# Shaping a nanobody against a PTS EIIA domain

A histidine that relays a phosphoryl group is the hallmark of EIIA domains in the bacterial phosphotransferase system (PTS). The target here is the PTS EIIA type-2 domain of the multiphosphoryl transfer protein from Xanthomonas campestris pv. campestris. None of these binders has been made or tested, and all structures and outcomes are predictions.

Target: APVTPDLVRLRATARDKDDAIAQAAQLLVAAGCVAPGYDASMRRREGLANTFLGHGLAIPHGVGEDRHLVRRDGIAVLQLPEGVEWNPGQTTRLVVGIAAQSDTHITLLRRLTRLIQDPAQLEALFTTDDPAVIVAALTGD

Starting nanobody: QLQLVESGGGLVQAGGSMRLSCAASRNDFPPEVGWHRQAPGKQRELVAKIILDATTEADSVKGRFTISRDNTKNTVYLQMNSLKVEDTAVYYCAAVEFGRGNIYWGQGTQVTVSS

Structure prediction before any mutation:
Amino acid sequence: APVTPDLVRLRATARDKDDAIAQAAQLLVAAGCVAPGYDASMRRREGLANTFLGHGLAIPHGVGEDRHLVRRDGIAVLQLPEGVEWNPGQTTRLVVGIAAQSDTHITLLRRLTRLIQDPAQLEALFTTDDPAVIVAALTGD
Amino acid sequence: QLQLVESGGGLVQAGGSMRLSCAASRNDFPPEVGWHRQAPGKQRELVAKIILDATTEADSVKGRFTISRDNTKNTVYLQMNSLKVEDTAVYYCAAVEFGRGNIYWGQGTQVTVSS
């Protein structure tokens, strides 16, 4: 599965959206999923159309032209209990960074939209101290 | 390539309702679609966005406008209720193509709300 405990950073803080994206990219680099410089690709994609999904979730990912930077599929998760402003009036508490050579992001999108339907489960992801909770939520159907 | 066609605009009295439609010219409608509007003398602003089944609406229209998708018709809708004169604008559909990052815009449809 593209999500593993080493790709989950709990109880993080971010200064702003760009810092949150950089932290998610750093997780992907450290795990060998992407080459260095993927954070710039993620920021460029965010500038075209922000990746806020609503309900405290954002899904930053790279532009298609930079697919060569992806070495294997990976999903990084940054838990921000205090949140970060993603857009005016819109706060993100879980940043789900996607590195995909395939259509992995569409599968993840479907999973995330189902989680939005369960506010209690979503709140558990924002507050858990156990990375396995996040991994299980993102790898289940 | 991808062409978007908006429809459903027109003249409506304040307090009324109207539904806009955005249909793709091909069968592969991107998962991310937004409705934007531009009033005279104003900058274009996002009013609602849908990514697969997840929706968000701008604060100015929350509770009055609802974005939805019908995958069987390859169409995205904007239901506008309790319309106000300040909702008068040209409404544009925009779809975001993942991978290349392209944004495709429709030509727009005029909505005019009279008092």
């Amino acid at each position: 599965a593209p999500v593993t405990p080493d790709l989950v950073r709990l109880r993080a803080t971010a200064r702003d959206k760009d810092d949150a994206i950089a932290q998610a990219a750093q997780l992907l680099v450290a795990a060998g999923c992407v080459a260095p410089g993927y954070d710039a690709s993620m920021r460029r994609r965010e500038g075209l159309a922000n990746t806020f999904l609503g309900h405290g979730l954002a899904i930053p990912h790279g532009v298609g032209e930079d697919r060569h930077l992806v070495r294997r599929d990976g999903i990084a998760v940054l838990q921000l209990p205090e949140g970060v402003e993603w857009n005016p009036g819109q706060t993100t508490r879980l940043v789900v960074g996607i590195a995909a050579q395939s259509d992995t992001h569409i599968t993840l999108l479907r999973r995330l939209t189902r989680l939005i339907q369960d506010p209690a489960q979503l709140e558990a992801l924002f507050t858990t101290d156990d990375p396995a909770v996040i991994v299980a939520a993102l790898t289940g159907d | 390539q991808l062409q978007l066609v908006e429809s459903g605009g027109g003249l409506v009295q304040a307090g009324g309702s109207m539904r806009l439609s955005c249909a793709a010219s091909r069968n592969d409608f991107p998962p991310e679609v937004g409705w934007h509007r531009q009033a005279p003398g104003k900058q274009r602003e996002l009013v609602a966005k849908i990514i697969l089944d997840a929706t968000t609406e701008a604060d100015s229209v929350k509770g009055r406008f609802t974005i939805s998708r019908d995958n069987t018709k390859n169409t995205v809708y904007l239901q506008m209720n309790s319309l106000k004169v300040e909702d008068t604008a040209v409404y544009y559909c925009a779809a975001v193509e993942f991978g290349r990052g392209n944004i495709y815009w429709g030509q727009g449809t005029q909505v005019t709300v009279s008092s």

Numbering is sequential along each chain, not by an antibody scheme. Each round edits the current lead, the best design so far. Swapped residues always belong to the nanobody, whose binding loops are CDR1, CDR2 and CDR3.

## CDR1 and CDR3

Q: What comes of glutamate in place of Pro30 and tyrosine in place of Gly99, two residues with no steady target contact?

A: The modelled interface improves slightly, and both swaps are kept. Glu30 makes no steady contact either. Tyr99 lies against target His61 and His105, and hydrogen-bonds to His105 and the backbones of Gly64 and Ser102. Those contacts may explain the gain, though neither swap is tried alone.

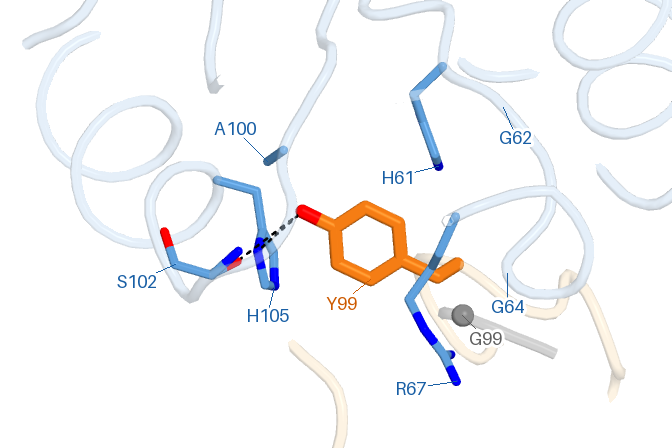
Tyrosine (orange) in place of Gly99 (gray), with target residues including His61, Gly64, Ser102 and His105 in blue. Throughout, dashed lines are the polar contacts of just the one model drawn; some don't hold up in repeat predictions, and the text doesn't count them.

Q: Val96 rests on target Ala49, and Arg100 grazes target Leu48 and Gly64. What about tyrosine in place of Val96 and threonine in place of Arg100?

A: The modelled interface deteriorates, so the current lead stands. Tyr96 finds no steady partner, and Thr100 only brushes the target. The pose shifts, costing binder Tyr99 its backbone bond to target Gly64, which may contribute.

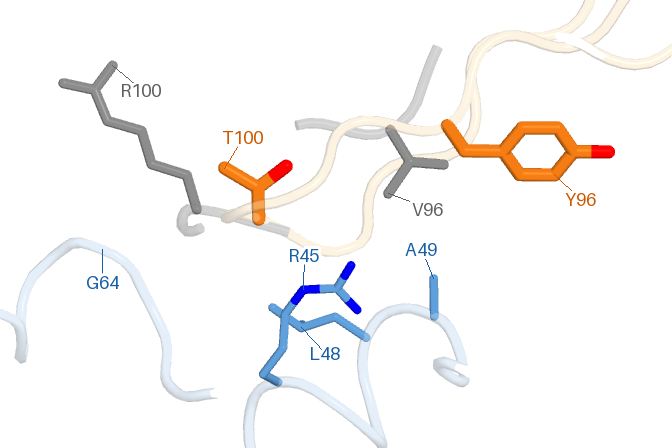
Tyrosine in place of Val96 and threonine in place of Arg100, with target Arg45, Leu48, Ala49 and Gly64.

## CDR2, CDR3 and the target helices

Q: Ala54 touches target Thr113. What does isoleucine in place of Ala54 do?

A: It improves the modelled interface greatly and is carried forward. Ile54 reaches target Leu53, Leu112 and Ile116 as well as Thr113. The larger side chain probably covers a hydrophobic patch that alanine leaves exposed.

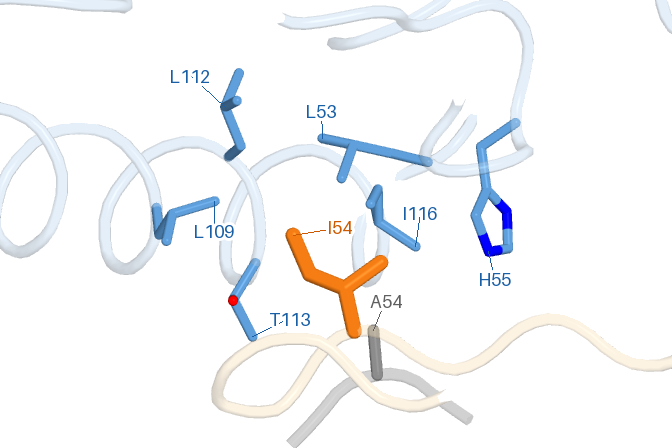
Isoleucine in place of Ala54, with target Leu53, Leu112, Thr113 and Ile116.

Q: Phe98 nestles among target Ile59, His61, Ile98 and His105, while its backbone hydrogen-bonds to Arg45 and His61. How does tyrosine in place of Phe98 fare?

A: The modelled interface deteriorates sharply, and the swap is dropped. Tyr98 trades target Ile98 for Leu109 and loses those backbone bonds. The pose shifts, and binder Thr56 loses its hydrogen bond to the backbone of target Leu53. The added hydroxyl may not fit the existing pose.

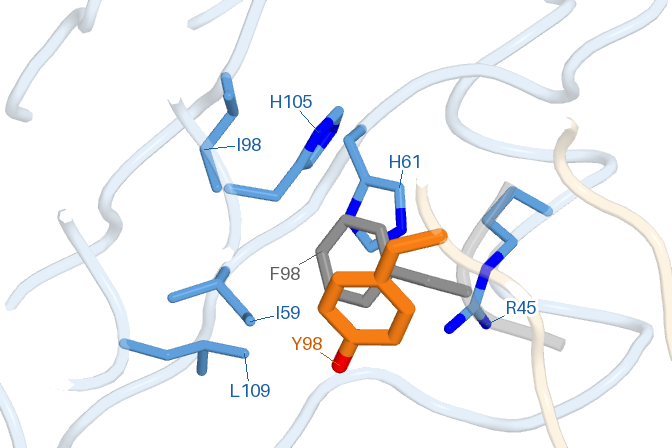
Tyrosine in place of Phe98, with target Ile59, His61, Ile98, His105 and Leu109.

Q: Gly101 only skims target Arg45 and Leu48. What follows from leucine in place of Gly101?

A: This round improves the modelled interface and supplies the current lead. Leu101 leans on target Arg44, Leu48 and Val63, and binder Ile103 also meets Leu48. Leucine presumably buries surface that glycine cannot reach.

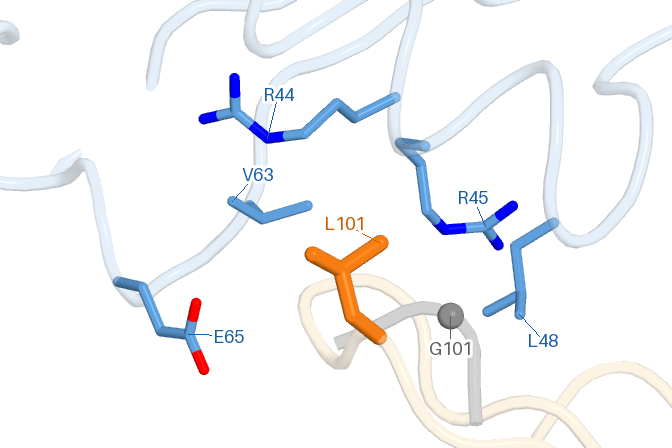
Leucine in place of Gly101, with target Arg44, Arg45, Leu48 and Val63.

Q: Ile54 covers target Leu53, Leu112, Thr113 and Ile116. What happens with glutamine in place of Ile54?

A: The modelled interface deteriorates severely, so isoleucine stays. Gln54 hardly reaches the target, the pose moves, and binder Lys49 loses its hydrogen bonds to the backbones of target Asn50 and Phe52. A polar amide seems poorly suited to this greasy patch.

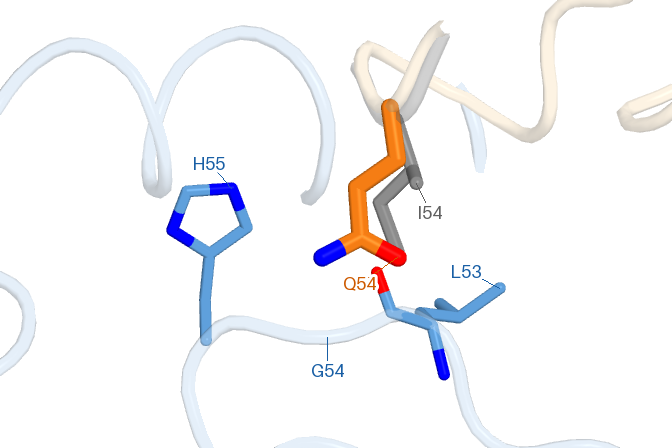
Glutamine in place of Ile54, with the old binder laid onto the new pose beside target Leu53, Gly54 and His55.

Q: With Leu101 present, Phe98 keeps its earlier contacts. What does tyrosine in place of Phe98 do here?

A: Again the modelled interface deteriorates, and the current lead is unchanged. Tyr98 gains target Ile106 and Leu109, but the pose shifts and binder Thr56 parts from target Leu53. The new contacts apparently do not repay the losses.

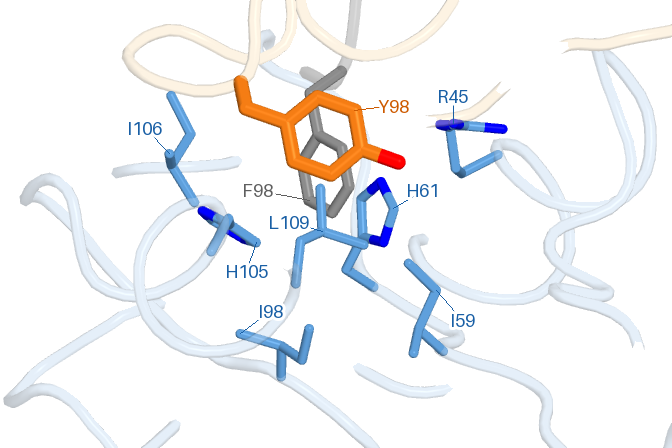
Tyrosine in place of Phe98, with target Ile59, His61, His105, Ile106 and Leu109.

Q: Thr56 touches target Phe52 and Leu53 and hydrogen-bonds to the latter's backbone, while Phe98 sits as before. What about valine in place of Thr56 together with tyrosine in place of Phe98?

A: With this pair the modelled interface improves, and both swaps are kept. In a shifted pose, Val56 rests on target Phe52 and Leu53, and Tyr98 on target Ile59, His105, Ile106 and Leu109. Binder Pro31 also reaches Ile106.

Both earlier Tyr98 designs lose the Thr56 hydrogen bond. Valine has threonine's shape with no hydroxyl to satisfy, so it may tolerate the shift better. It is never tried alone, however, so the credit cannot be divided.

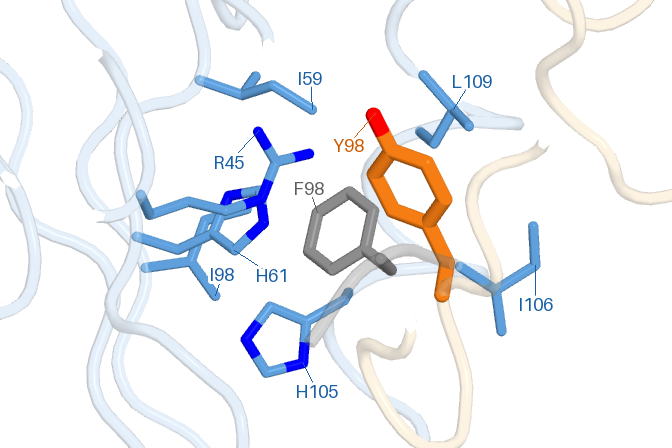
Tyrosine in place of Phe98, with target Ile59, His105, Ile106 and Leu109.

## The hydrophobic patch and its polar borders

Q: Ile51 now contacts target Leu53 and Leu109, and Ile54 contacts target Thr113 and Ile116. What is the effect of valine in place of each?

A: The modelled interface holds about level, and the current lead stays. Both valines keep the same partners, suggesting that a smaller branched hydrocarbon suffices in this pose.

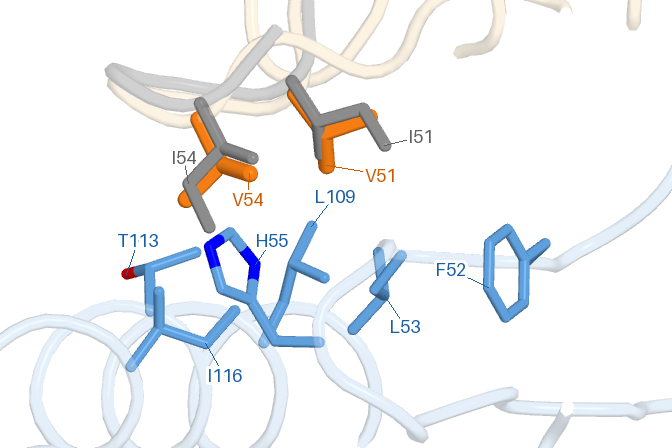
Valine in place of Ile51 and Ile54, with target Leu53, Leu109, Thr113 and Ile116.

Q: Ile51 sits as before, while Leu101 now lies against target His61, Gly64 and His105. What about methionine in place of Ile51 and aspartate in place of Leu101?

A: The modelled interface deteriorates greatly, and both are discarded. Met51 keeps isoleucine's partners, and Asp101 hydrogen-bonds to target Gly64 and His105. Elsewhere, CDR2 loses contacts with target Phe52, Gln90 and Thr113. The contacts do not reveal which swap is responsible.

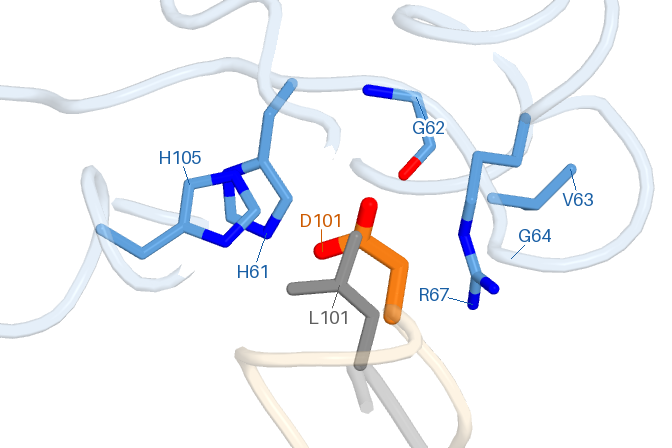
Aspartate in place of Leu101, with target His61, Gly62, Val63, Gly64 and His105.

Q: Asp53 hydrogen-bonds to target Gln117. How does histidine in place of Asp53 compare?

A: The modelled interface is much the same, so aspartate remains. His53 keeps that bond, adds one to the backbone of target Thr113, and rests against both residues. The extra contacts bring no evident benefit.

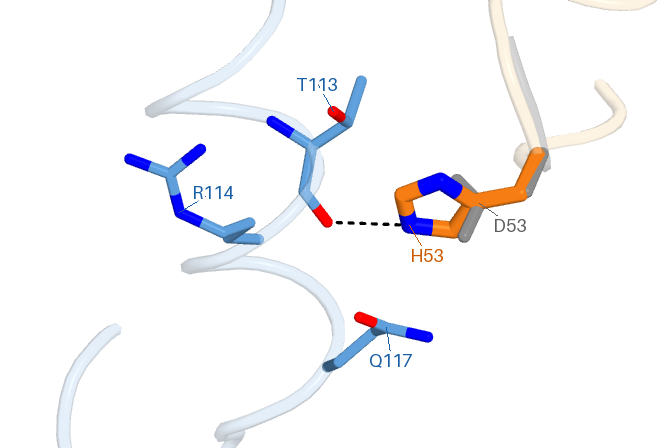
Histidine in place of Asp53, with target Thr113, Arg114 and Gln117.

Q: What does valine in place of Ile54 do alone, where isoleucine meets target Thr113 and Ile116?

A: It leaves the modelled interface about even and is not adopted. Val54 holds both partners, so isoleucine's extra carbon appears dispensable here.

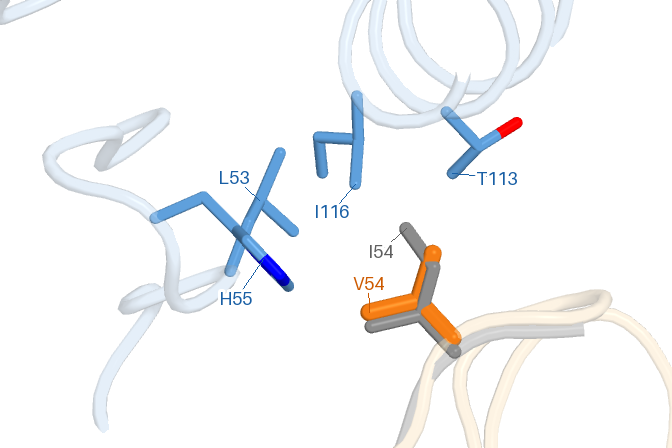
Valine in place of Ile54, with target Leu53, His55, Thr113 and Ile116.

Q: Asp53 bonds to target Gln117, and Arg100 grazes target Gly64 and Arg67. What comes of lysine in place of Asp53 and threonine in place of Arg100?

A: Little changes in the modelled interface, and neither swap is kept. Lys53 merely brushes Gln117, and Thr100 is as loosely engaged as arginine. The lost hydrogen bond probably counts for little.

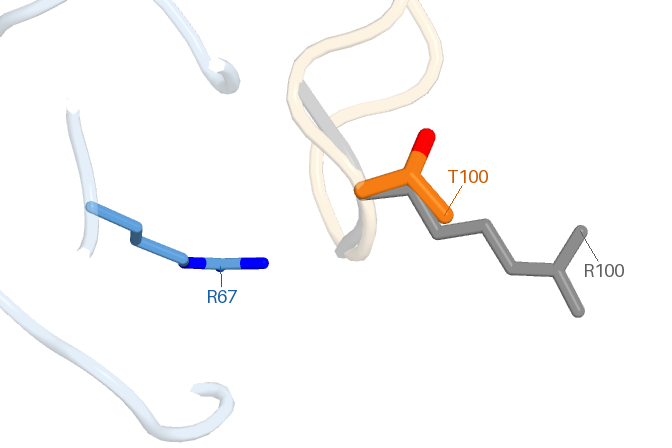
Threonine in place of Arg100, with target Arg67.

Q: Ile51 touches target Leu53 and Leu109, and the Glu57 backbone hydrogen-bonds to target Gln90. What about valine in place of Ile51 and tyrosine in place of Glu57?

A: The modelled interface is about as good, and the current lead stands. Both positions keep their contacts, as is reasonable at 57 for a bond made through the backbone.

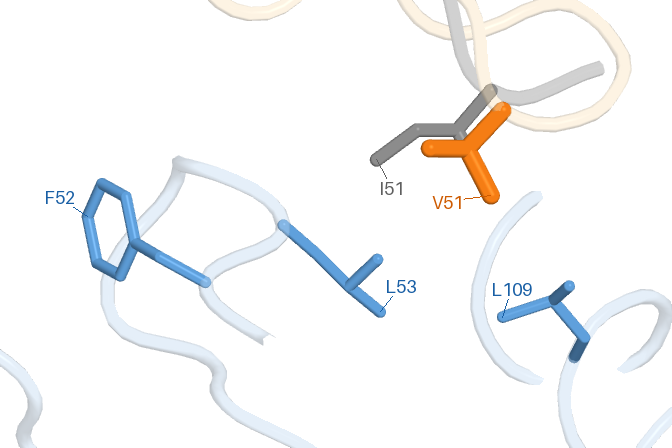
Valine in place of Ile51, with target Phe52, Leu53 and Leu109.

## The tip of CDR3

Q: In the present pose, Tyr99 contacts the target through a backbone hydrogen bond to Arg67. What happens with arginine in place of Tyr99?

A: The modelled interface holds steady, and tyrosine stays. Arg99 preserves the bond and adds a salt bridge to target Asp103. Competition from water may limit that bridge's value.

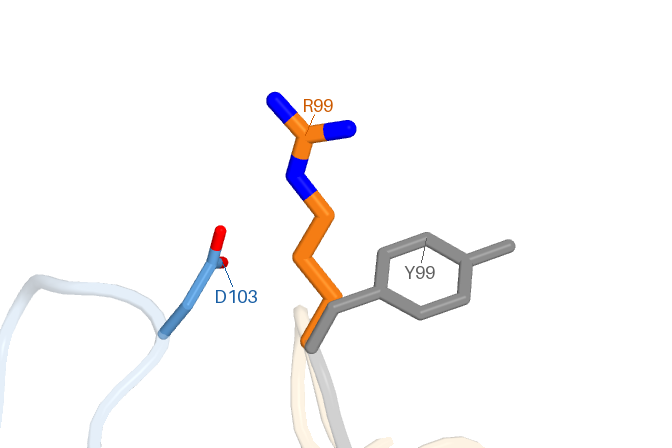
Arginine in place of Tyr99, with target Asp103.

Q: Leu101 rests on target His61, Gly64 and His105. How does glutamate in place of Leu101 fare?

A: There is no clear change in the modelled interface, so leucine remains. Glu101 lies against both histidines and hydrogen-bonds to Gly64 and His105. Negative charge alone therefore seems unlikely to explain the setback with Met51 and Asp101.

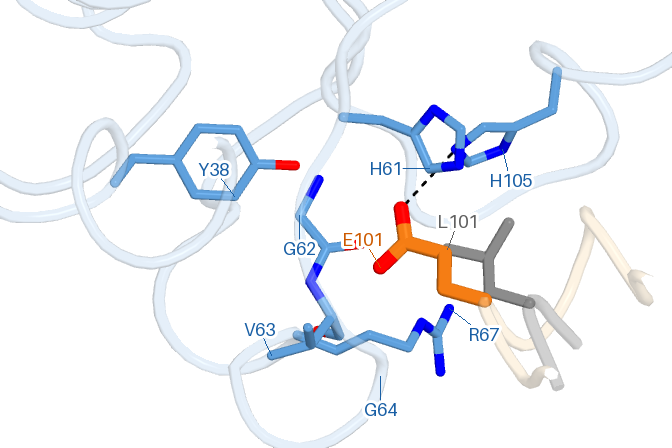
Glutamate in place of Leu101, with target His61, Gly64, Arg67 and His105.

## The whole interface

The best design overall: QLQLVESGGGLVQAGGSMRLSCAASRNDFEPEVGWHRQAPGKQRELVAKIILDITVEADSVKGRFTISRDNTKNTVYLQMNSLKVEDTAVYYCAAVEYYRLNIYWGQGTQVTVSS

It carries Glu30, Ile54, Val56, Tyr98, Tyr99 and Leu101. Its modelled interface is greatly improved over the start and is predicted with confidence.

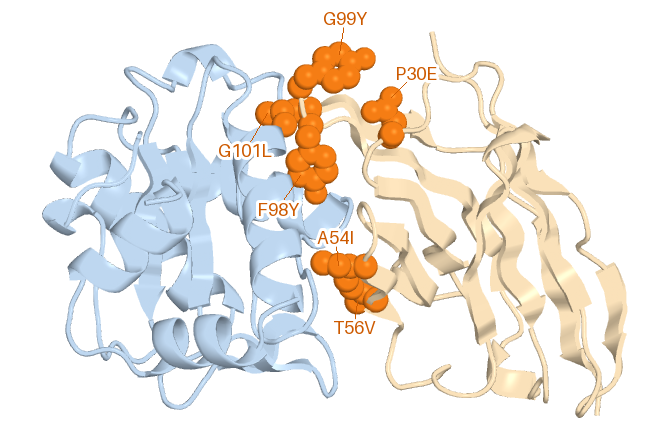
The final complex, with the target pale blue, the binder pale orange and side chains that differ from the start as orange spheres.

The predictions favor a binder that covers the target's hydrophobic surface around Phe52, Leu53, Leu109 and Ile116, using nonpolar CDR2 side chains at 51, 52, 54 and 56. Position 54 is the clearest case: isoleucine far outdoes alanine and glutamine, and valine matches it in the final pose. Nearby, binder Lys49 holds the backbone of target Asn50 and Phe52, though it is never varied.

In CDR3, they favor an aromatic ring at 98 against target Ile59 and His105, with tyrosine coming out ahead only alongside Val56. Position 101 benefits from a side chain long enough to reach the target: leucine or, in the final pose, glutamate. Binder positions 53, 57, 99 and 100 tolerate the swaps tried in that pose, and added polar bonds bring no clear gain.

The predictions argue against glutamine at 54, tyrosine at 98 while Thr56 remains, and the pairings of Tyr96 with Thr100 and Met51 with Asp101.